# Designing an antibody against a Halorubellus DUF7552 protein

The target is a DUF7552 domain-containing protein from Halorubellus, and this sequence may be just one domain of it.

Target sequence: MAATANSSPGSPSLCSLRRRVEALAAPDGAFVVATVDTGIRPVPAAGLRFDSPGAAREAAALTEAYRRALRRYDSRLPRYDVVARRDSCSRR

The binder is an antibody Fv, numbered sequentially along each chain.

Starting design: VH: EVQLVESGGGLVQPGGSLRLSCAASGFTISSYSMHWVRQAPGKGLEWVGALLENGDTSYNSNLKSRFTISRDTSKNTVYLQMNSLRAEDTAVYYCAREYSYGDTRYFDYWGQGTLVTVSS VL: DIQMTQSPSSLSASVGDRVTITCRASESIVYLLSWYQQKPGKAPKLLIYNFNNLQSGVPSRFSGSGSGTDFTLTISSLQPEDFATYYCKQNGLKSSTFGQGTKVEIK

Predicted starting complex, target first:
């Protein structure tokens, strides 16, 4: 509710970035957004799946934008480099 | 076993100063961010400030000029120096250890608290 | 600065009731939110971290949920030991902030 008026000329809101990631998700998808080396699935993509590599790559870019905005609130947060990747333990 | 024990509370007049101690056992304080949280009688919890692992501090903006957090690693102790005390500073003061891993943070251990009463 | 607004401020409930407490952040903090329980004369105790993860030793009747700026603590069937005050907290470096608390009292 409080996040409905969030347009900003140079900085997308955290709420709008999260909604865009969520809009790309598909419950049965084979792809996830995760870090290359540790497999961490950071918010906002944690728990979401994507049904194409294109959707997952777009979600990864949005996740990095979300993470950059979030670090303005807390500079102690780690920088994650995320990629689209196929989840071999998928859906199940 | 992790323990935090606050001490140094008591009665102090307005305008006075007081230094609280938080003695830690079961862990090394310089490996964690340590926090002070206070609670006025019958009121909610209020974050006072933090001393991070790297020695940096952060404070509630309303208290910043009057309160200072420091540590003595040889005594495994964190301090809260309170100056120019006011009646509204009357509270139980807790120290808390911050668990931090990746994006996850929370206060996993708290002391019992020490009461500071500021009255004329 | 991020403000945390809890509601209600207090509530009366009976053993066995389902209790819901809400916390609204002035900005999105989805994974930085935690819930604490405090009984009179005691230090707070962590219940839930990262808005929906139960701390070890916390009964499964406690659960957390949230989306965007709105977060909820639910007790599915209130027990006598659950009468306490509950606080949400965001863990940002610049504005580590508690909600004002919700007191759950026996009806």
């Amino acid at each position: 509710m409080a996040a409905t008026a969030n347009s900003s000329p140079g900085s997308p809101s955290l709420c709008s970035l999260r909604r865009r990631v969520e809009a790309l998700a598909a419950p049965d998808g084979a792809f996830v957004v995760a870090t290359v080396d540790t497999g961490i699935r950071p918010v906002p993509a944690a728990g979401l799946r994507f049904d194409s590599p294109g959707a997952a790559r777009e979600a990864a870019a949005l996740t990095e934008a979300y993470r950059r905005a979030l670090r303005r609130y807390d500079s102690r947060l780690p920088r994650y480099d995320v990629v689209a990747r196929r989840d071999s333990c998928s859906r199940r | 076993e992790v323990q935090l024990v606050e001490s140094g509370g008591g009665l102090v007049q307005p305008g006075g100063s007081l230094r609280l101690s938080c003695a830690a056992s079961g862990f090394t304080i310089s490996s964690y961010s340590m926090h002070w949280v206070r609670q006025a009688p019958g009121k909610g919890l209020e974050w006072v400030g933090a001393l991070l692992e790297n020695g940096d501090t952060s404070y509630n903006s309303n208290l910043k000029s009057r309160f200072t957090i420091s540590r003595d690693t040889s005594k495994n102790t964190v301090y809260l120096q309170m100056n120019s005390l006011r009646a509204e500073d009357t509270a139980v003061y807790y120290c808390a250890r911050e668990y931090s891993y990746g994006d996850t943070r929370y206060f996993d251990y708290w002391g019992q608290g020490t009461l500071v009463t500021v009255s004329s | 600065d991020i403000q945390m607004t809890q509601s209600p401020s207090s509530l009366s409930a009976s053993v066995g009731d389902r209790v819901t407490i809400t916390c609204r952040a002035s900005e999105s903090i989805v994974y930085l939110l935690s819930w604490y329980q405090q009984k009179p004369g005691k230090a707070p105790k962590l219940l839930i971290y990262n808005f929906n993860n139960l701390q070890s030793g916390v009964p499964s009747r406690f659960s957390g949920s949230g989306s965007g700026t709105d977060f909820t603590l639910t007790i599915s069937s209130l027990q006598p030991e659950d009468f306490a005050t509950y606080y949400c907290k965001q863990n940002g470096l610049k504005s580590s902030t508690f909600g004002q608390g919700t007191k759950v009292e026996i009806k």

The site on the target includes helical residues Arg18, Arg67, Leu70 and Tyr73, and loop residues Val43, Asp74, Arg76 and Leu77. All structures and binding outcomes here are computed; none comes from measurement. Each mutant is compared with the parent sequence, meaning the best design up to that point.

## Heavy-chain S33A / light-chain G92L

Heavy-chain Ser33 in CDR-H1 grazes target Arg76, and light-chain Gly92 in CDR-L3 grazes Tyr73 and Asp74. What do alanine and leucine do in their places?

Result: Predicted affinity rises sharply, and both replacements enter the parent sequence. Ala33 still only brushes Arg76, while Leu92 packs against Leu70, Tyr73 and Asp74, and light-chain Lys94 gains a backbone-to-backbone hydrogen bond with Tyr73. Leucine plausibly covers greasy surface that glycine leaves bare, though neither replacement is tested alone.

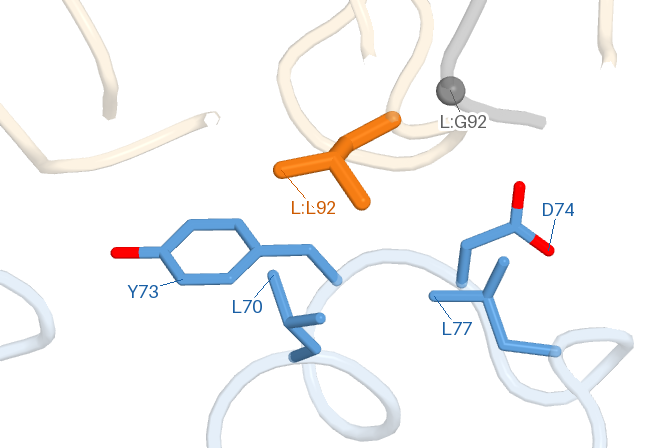
Light-chain G92L beside target Leu70, Tyr73, Asp74 and Leu77, with the old side chain gray, the new one orange and target residues blue. These views use one predicted model apiece and draw its polar contacts as dashes; the text follows the consensus of the predictions, so the two can differ.

## Light-chain L93I

Light-chain Leu93 in CDR-L3 rests against target Asp74. How does its isomer isoleucine compare?

Result: The mutant is far less likely to bind, by the model, and is dropped. Ile93 packs against Tyr73, Asp74 and Leu77, but the binder shifts. Despite new contacts with Val43, heavy-chain Arg105 loses its Asp74 salt bridge and light-chain Leu92 leaves Tyr73. Branching next to the backbone may suit this loop poorly.

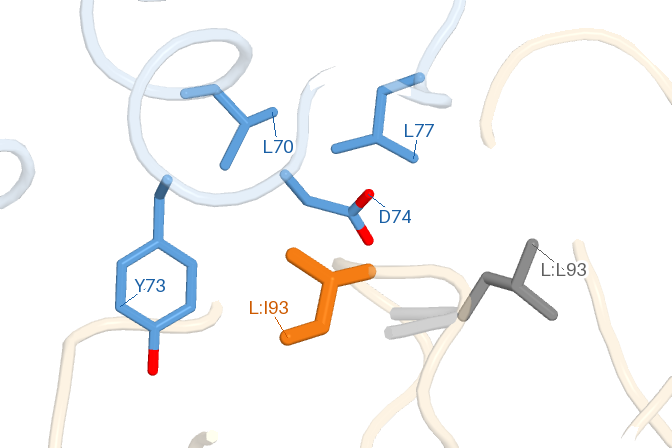
Light-chain L93I near target Leu70, Tyr73, Asp74 and Leu77, with the old binder laid onto the new pose.

## Heavy-chain S100T

Heavy-chain Ser100 in CDR-H3 has no consistent contact with the target. Does an added methyl group matter?

Result: The replacement is predicted to be strongly deleterious, so serine stays. Thr100 skims target Arg76, and heavy-chain Arg105 stops packing against that residue. The methyl may crowd the space around Arg76.

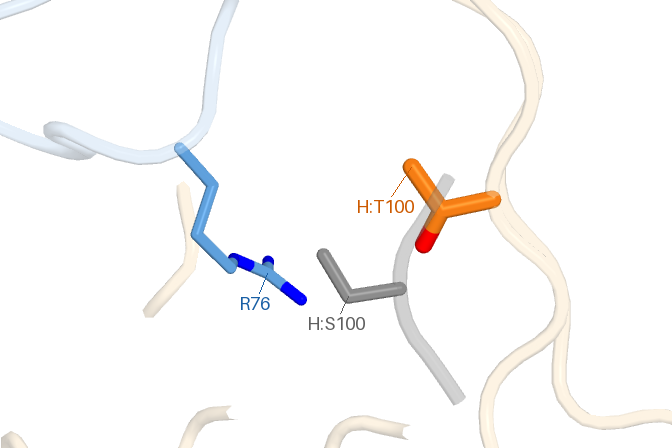
Heavy-chain S100T beside target Arg76.

## Light-chain K94I

Light-chain Lys94 in CDR-L3 lies against target Tyr73, and their backbones share a hydrogen bond. What happens with an uncharged isoleucine?

Result: K94I is predicted to strengthen binding and is carried forward. Ile94 only brushes Tyr73 and Arg76, but the binder moves. In CDR-H2, heavy-chain Glu53 now packs and forms a salt bridge with Arg76, and Asn54 hydrogen-bonds to Ser75. Heavy-chain Leu52 loosens from Arg76, and light-chain Ile2 and Ser28 from Tyr73 and Cys15, respectively. The benefit may come from the new polar contacts, or from removing a positive charge near an arginine-rich site.

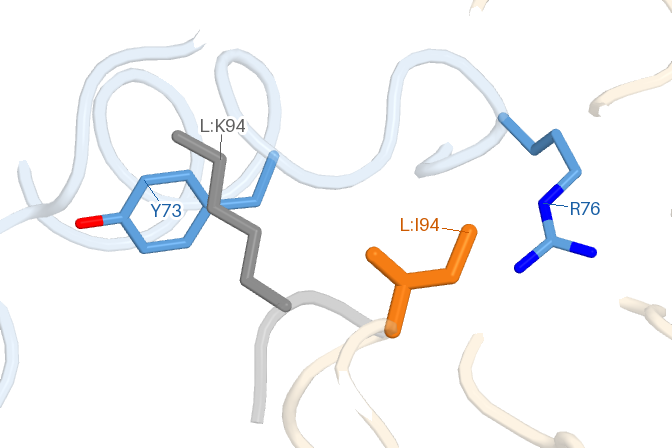
Light-chain K94I near target Tyr73 and Arg76, with the old binder laid onto the new pose.

## Light-chain L92V/L93I

Light-chain Leu92 now lightly touches target Tyr66 and Leu70, and Leu93 does the same with Leu14 and Leu70. How do valine and isoleucine fare here?

Result: Predicted affinity falls steeply, and both leucines are kept. The same light contacts persist, with Val92 also brushing Arg18, so they do not explain the loss. Both new residues branch near the backbone and might strain the loop, but valine's share is unknown.

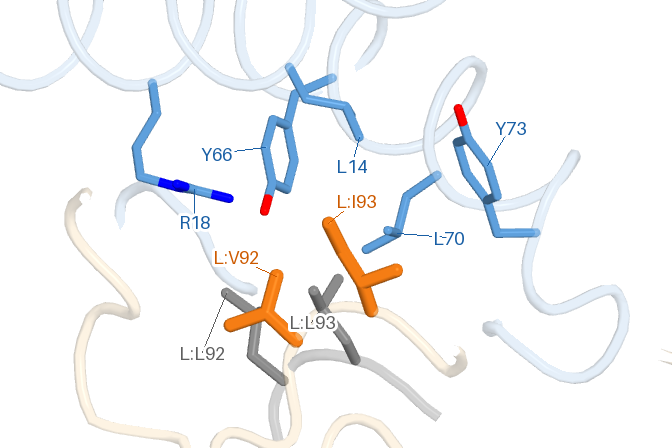
Light-chain L92V/L93I with target Leu14, Arg18, Tyr66, Leu70 and Tyr73.

## Heavy-chain G102Y / light-chain E27Y

Heavy-chain Gly102 in CDR-H3 skims target Pro78 and Tyr80, while light-chain Glu27 in CDR-L1 skims Cys15 and Arg18. What does tyrosine do at both positions?

Result: By the model, this mutant is much less likely to bind, and it is set aside. It cannot be placed reliably on the target, so there are no contacts to read. Added bulk, lost glycine flexibility or lost negative charge could each contribute.

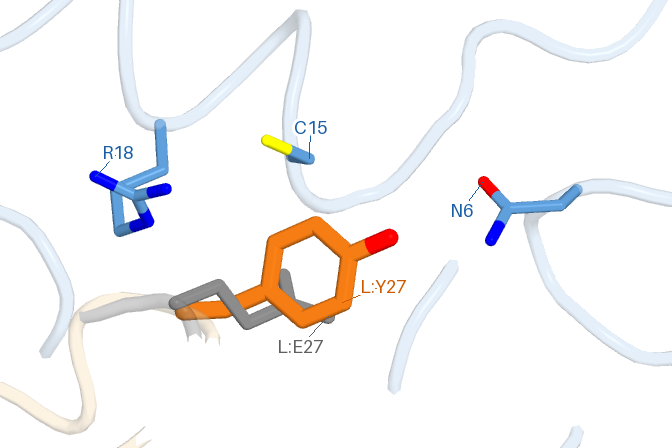
Light-chain E27Y, laid onto the earlier design's pose, with target Asn6, Cys15 and Arg18.

## Heavy-chain D56R / light-chain Y31W

Heavy-chain Asp56 in CDR-H2 just reaches target Ser75, and light-chain Tyr31 in CDR-L1 packs against Val43 and Ala46. What follows from a charge reversal and a larger ring?

Result: The pair is predicted to weaken binding greatly and is not kept. Arg56 hydrogen-bonds to Ser75, and Trp31 retains the tyrosine's partners. Some contacts form elsewhere, but heavy-chain Ser100, which lies against Arg76 in the current parent sequence, loses that packing. Either positive charge near Arg76 or the altered ring could be responsible.

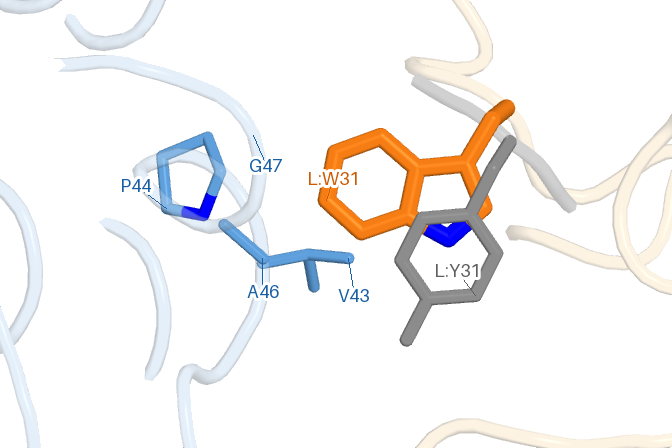
Light-chain Y31W with target Val43, Pro44, Ala46 and Gly47.

## Heavy-chain L52S/G102Q

Heavy-chain Leu52 in CDR-H2 brushes target Ser75 and Arg76, and Gly102 brushes Pro78 and Tyr80. How do polar side chains perform here?

Result: Predicted affinity falls, leaving the parent sequence unchanged. Ser52 packs against Arg76 and Gln102 against Ile40, but heavy-chain Ser100 comes away from Arg76 and light-chain Tyr31 from Ala46. As with tyrosine, a side chain at 102 may disturb CDR-H3, although neither is tried alone.

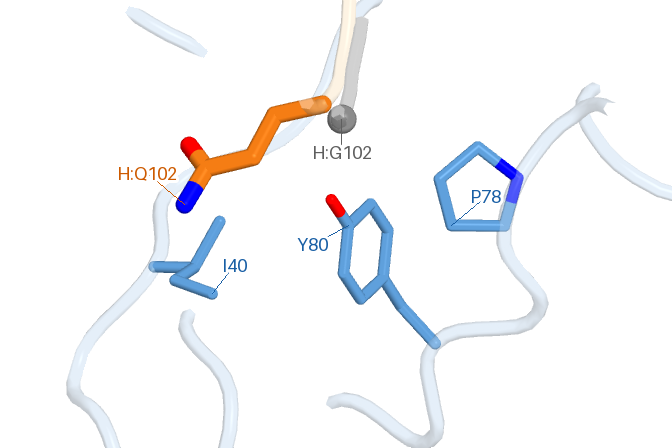
Heavy-chain G102Q with target Ile40, Pro78 and Tyr80.

## Light-chain L93I, alongside Ile94

Light-chain Leu93 makes only glancing contact with target Leu14 and Leu70. What does isoleucine alone do in this setting?

Result: It is predicted to be deleterious, and leucine remains. Ile93 grazes the same residues. In the heavy chain, Leu52 gains packing with Arg76 and Asp56 a hydrogen bond to Ser75, while Ser100 loses its Arg76 packing. The cost may lie in loop shape, since the local contacts do not account for it.

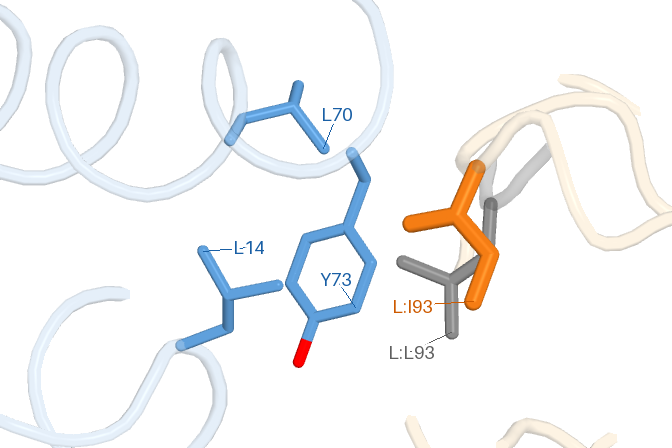
Light-chain L93I with target Leu14, Leu70 and Tyr73.

## Light-chain Y31F

Light-chain Tyr31 sits against target Val43 and Ala46. What happens when its hydroxyl is removed?

Result: Predicted affinity falls a long way, so tyrosine is retained. Phe31 packs against the same residues, and heavy-chain Ser100 again slips off Arg76. The hydroxyl, which tryptophan also lacks, appears to matter, but no hydrogen bond to the target is seen to explain why.

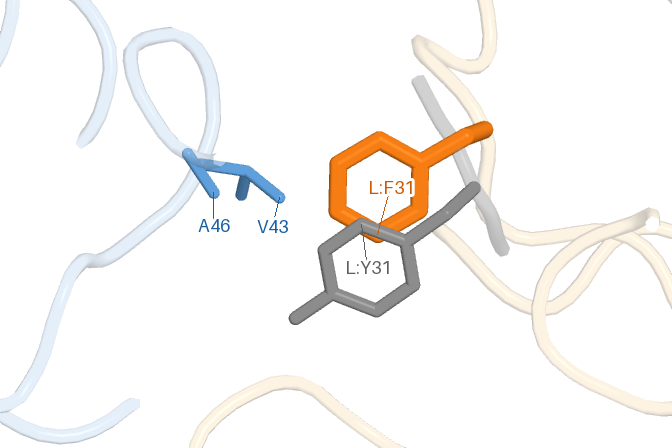
Light-chain Y31F against target Val43 and Ala46.

## Light-chain S28G

Light-chain Ser28 in CDR-L1 leans on target Arg18. What is the effect of removing its side chain?

Result: The replacement is predicted to be beneficial and joins the parent sequence. Gly28 hydrogen-bonds to Arg18 through its backbone. Glycine's small size and flexibility probably let the main chain approach the arginine.

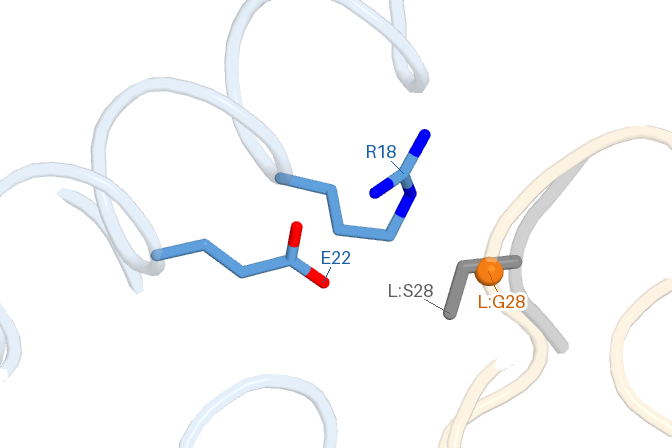
Light-chain S28G near target Arg18 and Glu22.

## Light-chain L32P

Light-chain Leu32 in CDR-L1 packs against target Val43. How does a rigid proline compare?

Result: The mutant is less likely to bind, by the model, and is discarded. Pro32 still meets Val43, but the binder shifts. Light-chain Tyr31 and Leu92 gain packing, while heavy-chain Glu53 and Asn54 lose their hold on Arg76 and Ser75. Proline may reshape the loop, trading useful polar contacts for less valuable ones.

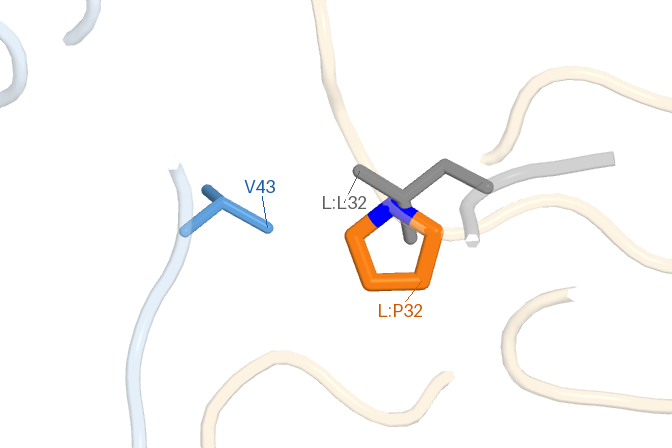
Light-chain L32P against target Val43.

## Light-chain L93I, alongside Gly28 and Ile94

Light-chain Leu93 still only skims target Leu14 and Leu70. What does isoleucine do with Gly28 present?

Result: It is predicted to weaken binding severely and is not adopted. Ile93 packs against Leu70 and Tyr73, and Ile94 gains a backbone hydrogen bond to Asp74. However, the binder moves, breaking the heavy-chain Glu53 and Asn54 contacts with Arg76 and Ser75. Isoleucine loses whether or not the pose shifts, which suggests a poor fit within CDR-L3 itself.

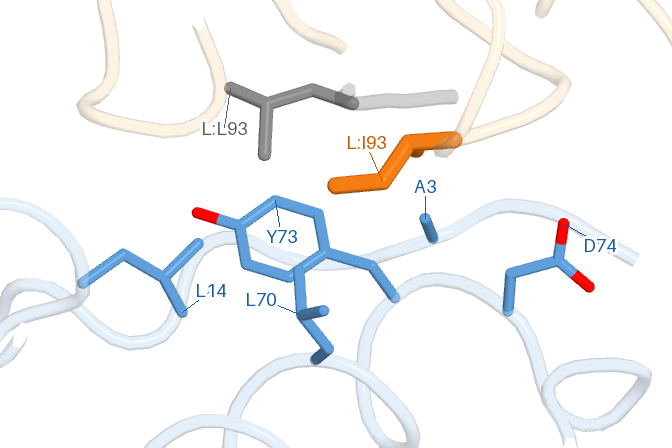
Light-chain L93I with target Ala3, Leu14, Leu70, Tyr73 and Asp74.

## Light-chain E27D

Light-chain Glu27 now packs against target Cys15. What does a shorter acid change?

Result: The replacement is predicted to be neutral, and glutamate stays. Asp27 keeps the Cys15 contact and adds salt bridges with Arg18 and Arg19. Such pairs may bring little net gain if water already solvates the charges well.

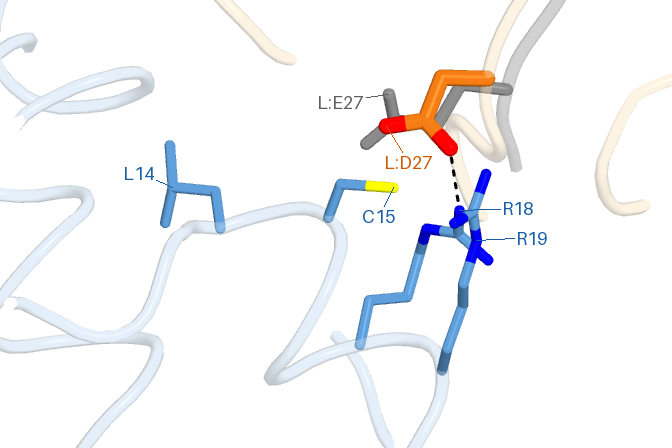
Light-chain E27D with target Leu14, Cys15, Arg18 and Arg19.

## Heavy-chain S100T, with position 100 at the interface

Heavy-chain Ser100 packs against target Arg76 in this parent sequence. How does threonine behave here?

Result: Predicted affinity falls, and serine is kept. Thr100 hydrogen-bonds to Arg76 in place of the packing contact. Threonine loses in both settings, so its methyl probably costs more than this bond returns.

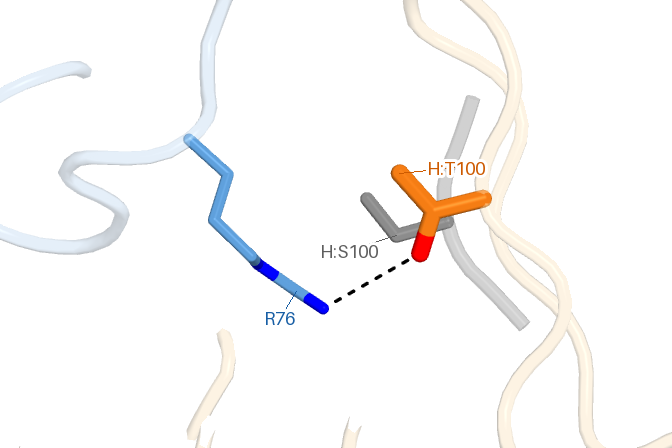
Heavy-chain S100T next to target Arg76.

## Heavy-chain L52I

Heavy-chain Leu52 lightly touches target Ser75 and Arg76. Does the branch position matter here?

Result: Predicted affinity is essentially unchanged, and leucine remains. Ile52 makes the same faint contacts, suggesting that this position has room for either shape.

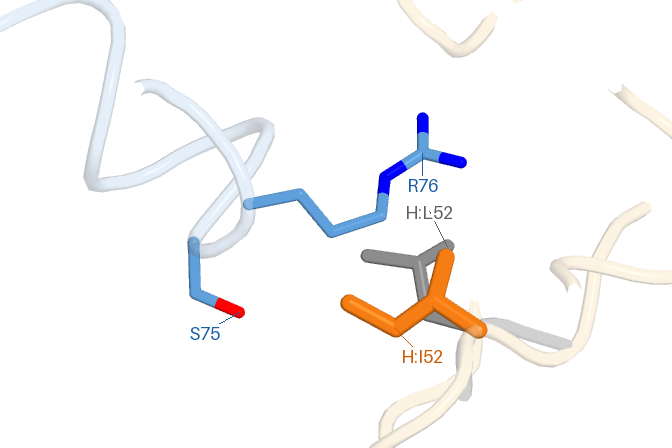
Heavy-chain L52I near target Ser75 and Arg76.

## Heavy-chain E98R

Heavy-chain Glu98 in CDR-H3 forms a salt bridge with target Arg76, close to Asp74. What does reversing its charge do?

Result: E98R is predicted to be highly deleterious and is rejected. Arg98 pairs with Asp74, but the bridge to Arg76 is gone, as is heavy-chain Ser100's packing there. Asp74 already has heavy-chain Arg105 as a partner, so the exchange likely serves it little while depriving Arg76 of a countercharge.

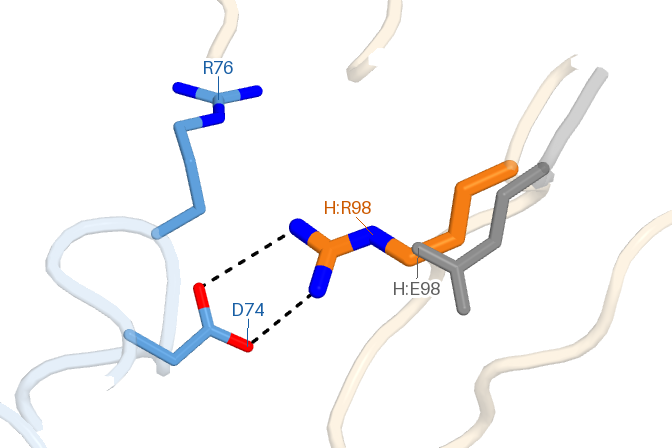
Heavy-chain E98R with target Asp74 and Arg76.

## Heavy-chain A33E

Heavy-chain Ala33 grazes target Arg76. What happens with a glutamate this close to the arginine?

Result: The model makes this mutant far less likely to bind, so alanine stays. The binder adopts a different pose, in which Glu33 packs and forms a salt bridge with Arg57 instead. The original arrangement may have no room for a long, charged side chain here.

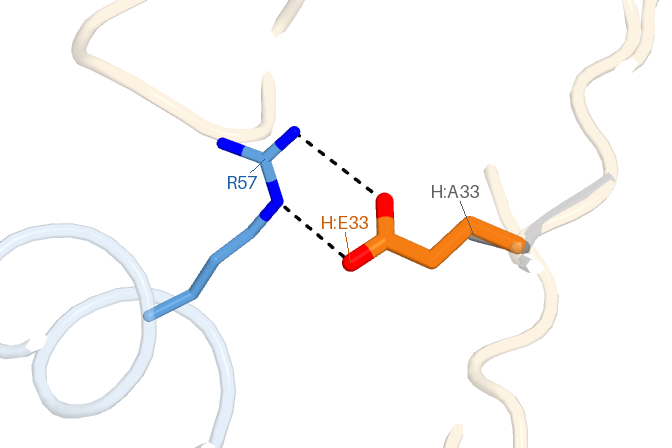
Heavy-chain A33E with target Arg57, with the old binder laid onto the new pose.

## The final design

The best design carries heavy-chain S33A and light-chain S28G/G92L/K94I. Its predicted affinity is far above that of the starting design, and its modelled interface is moderately confident.

Final design: VH: EVQLVESGGGLVQPGGSLRLSCAASGFTISSYAMHWVRQAPGKGLEWVGALLENGDTSYNSNLKSRFTISRDTSKNTVYLQMNSLRAEDTAVYYCAREYSYGDTRYFDYWGQGTLVTVSS VL: DIQMTQSPSSLSASVGDRVTITCRASEGIVYLLSWYQQKPGKAPKLLIYNFNNLQSGVPSRFSGSGSGTDFTLTISSLQPEDFATYYCKQNLLISSTFGQGTKVEIK

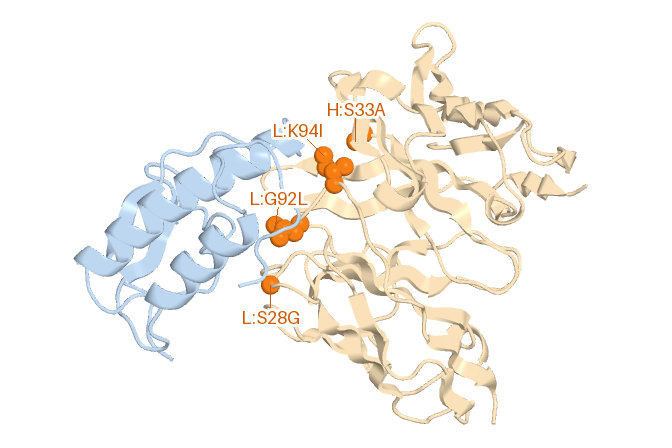
The whole final complex, with the target pale blue, the binder pale orange and side chains that differ from the start as orange spheres.

## What this target wants from a binder

The predictions favor polar, largely acidic partners for the target's Asp74–Arg76 loop. In the heavy chain, Glu53 and Glu98 pair with Arg76, with a small Ser100 packed beside it. Asn54 hydrogen-bonds to Ser75, Arg105 pairs with Asp74, and Asp103 pairs with Arg67 while hydrogen-bonding to the Val43 backbone.

In the light chain, they favor nonpolar packing around target Val43 from Val30, Tyr31 and Leu32, with tyrosine specifically at 31. Gly28 offers its backbone to Arg18, and either acid serves at 27. CDR-L3 does best with Leu92, Leu93 and Ile94, although Leu92's benefit is never separated from that of heavy-chain Ala33.

The predictions argue against isoleucine at light-chain 93, phenylalanine at 31 and proline at 32, and against threonine at heavy-chain 100, arginine at 98 and glutamate at 33. Replacing heavy-chain Gly102 is suspect, though tested only in pairs. A new contact alone is a poor guide, because many mutants that gain one lose predicted affinity, often while disturbing the residues around target Arg76.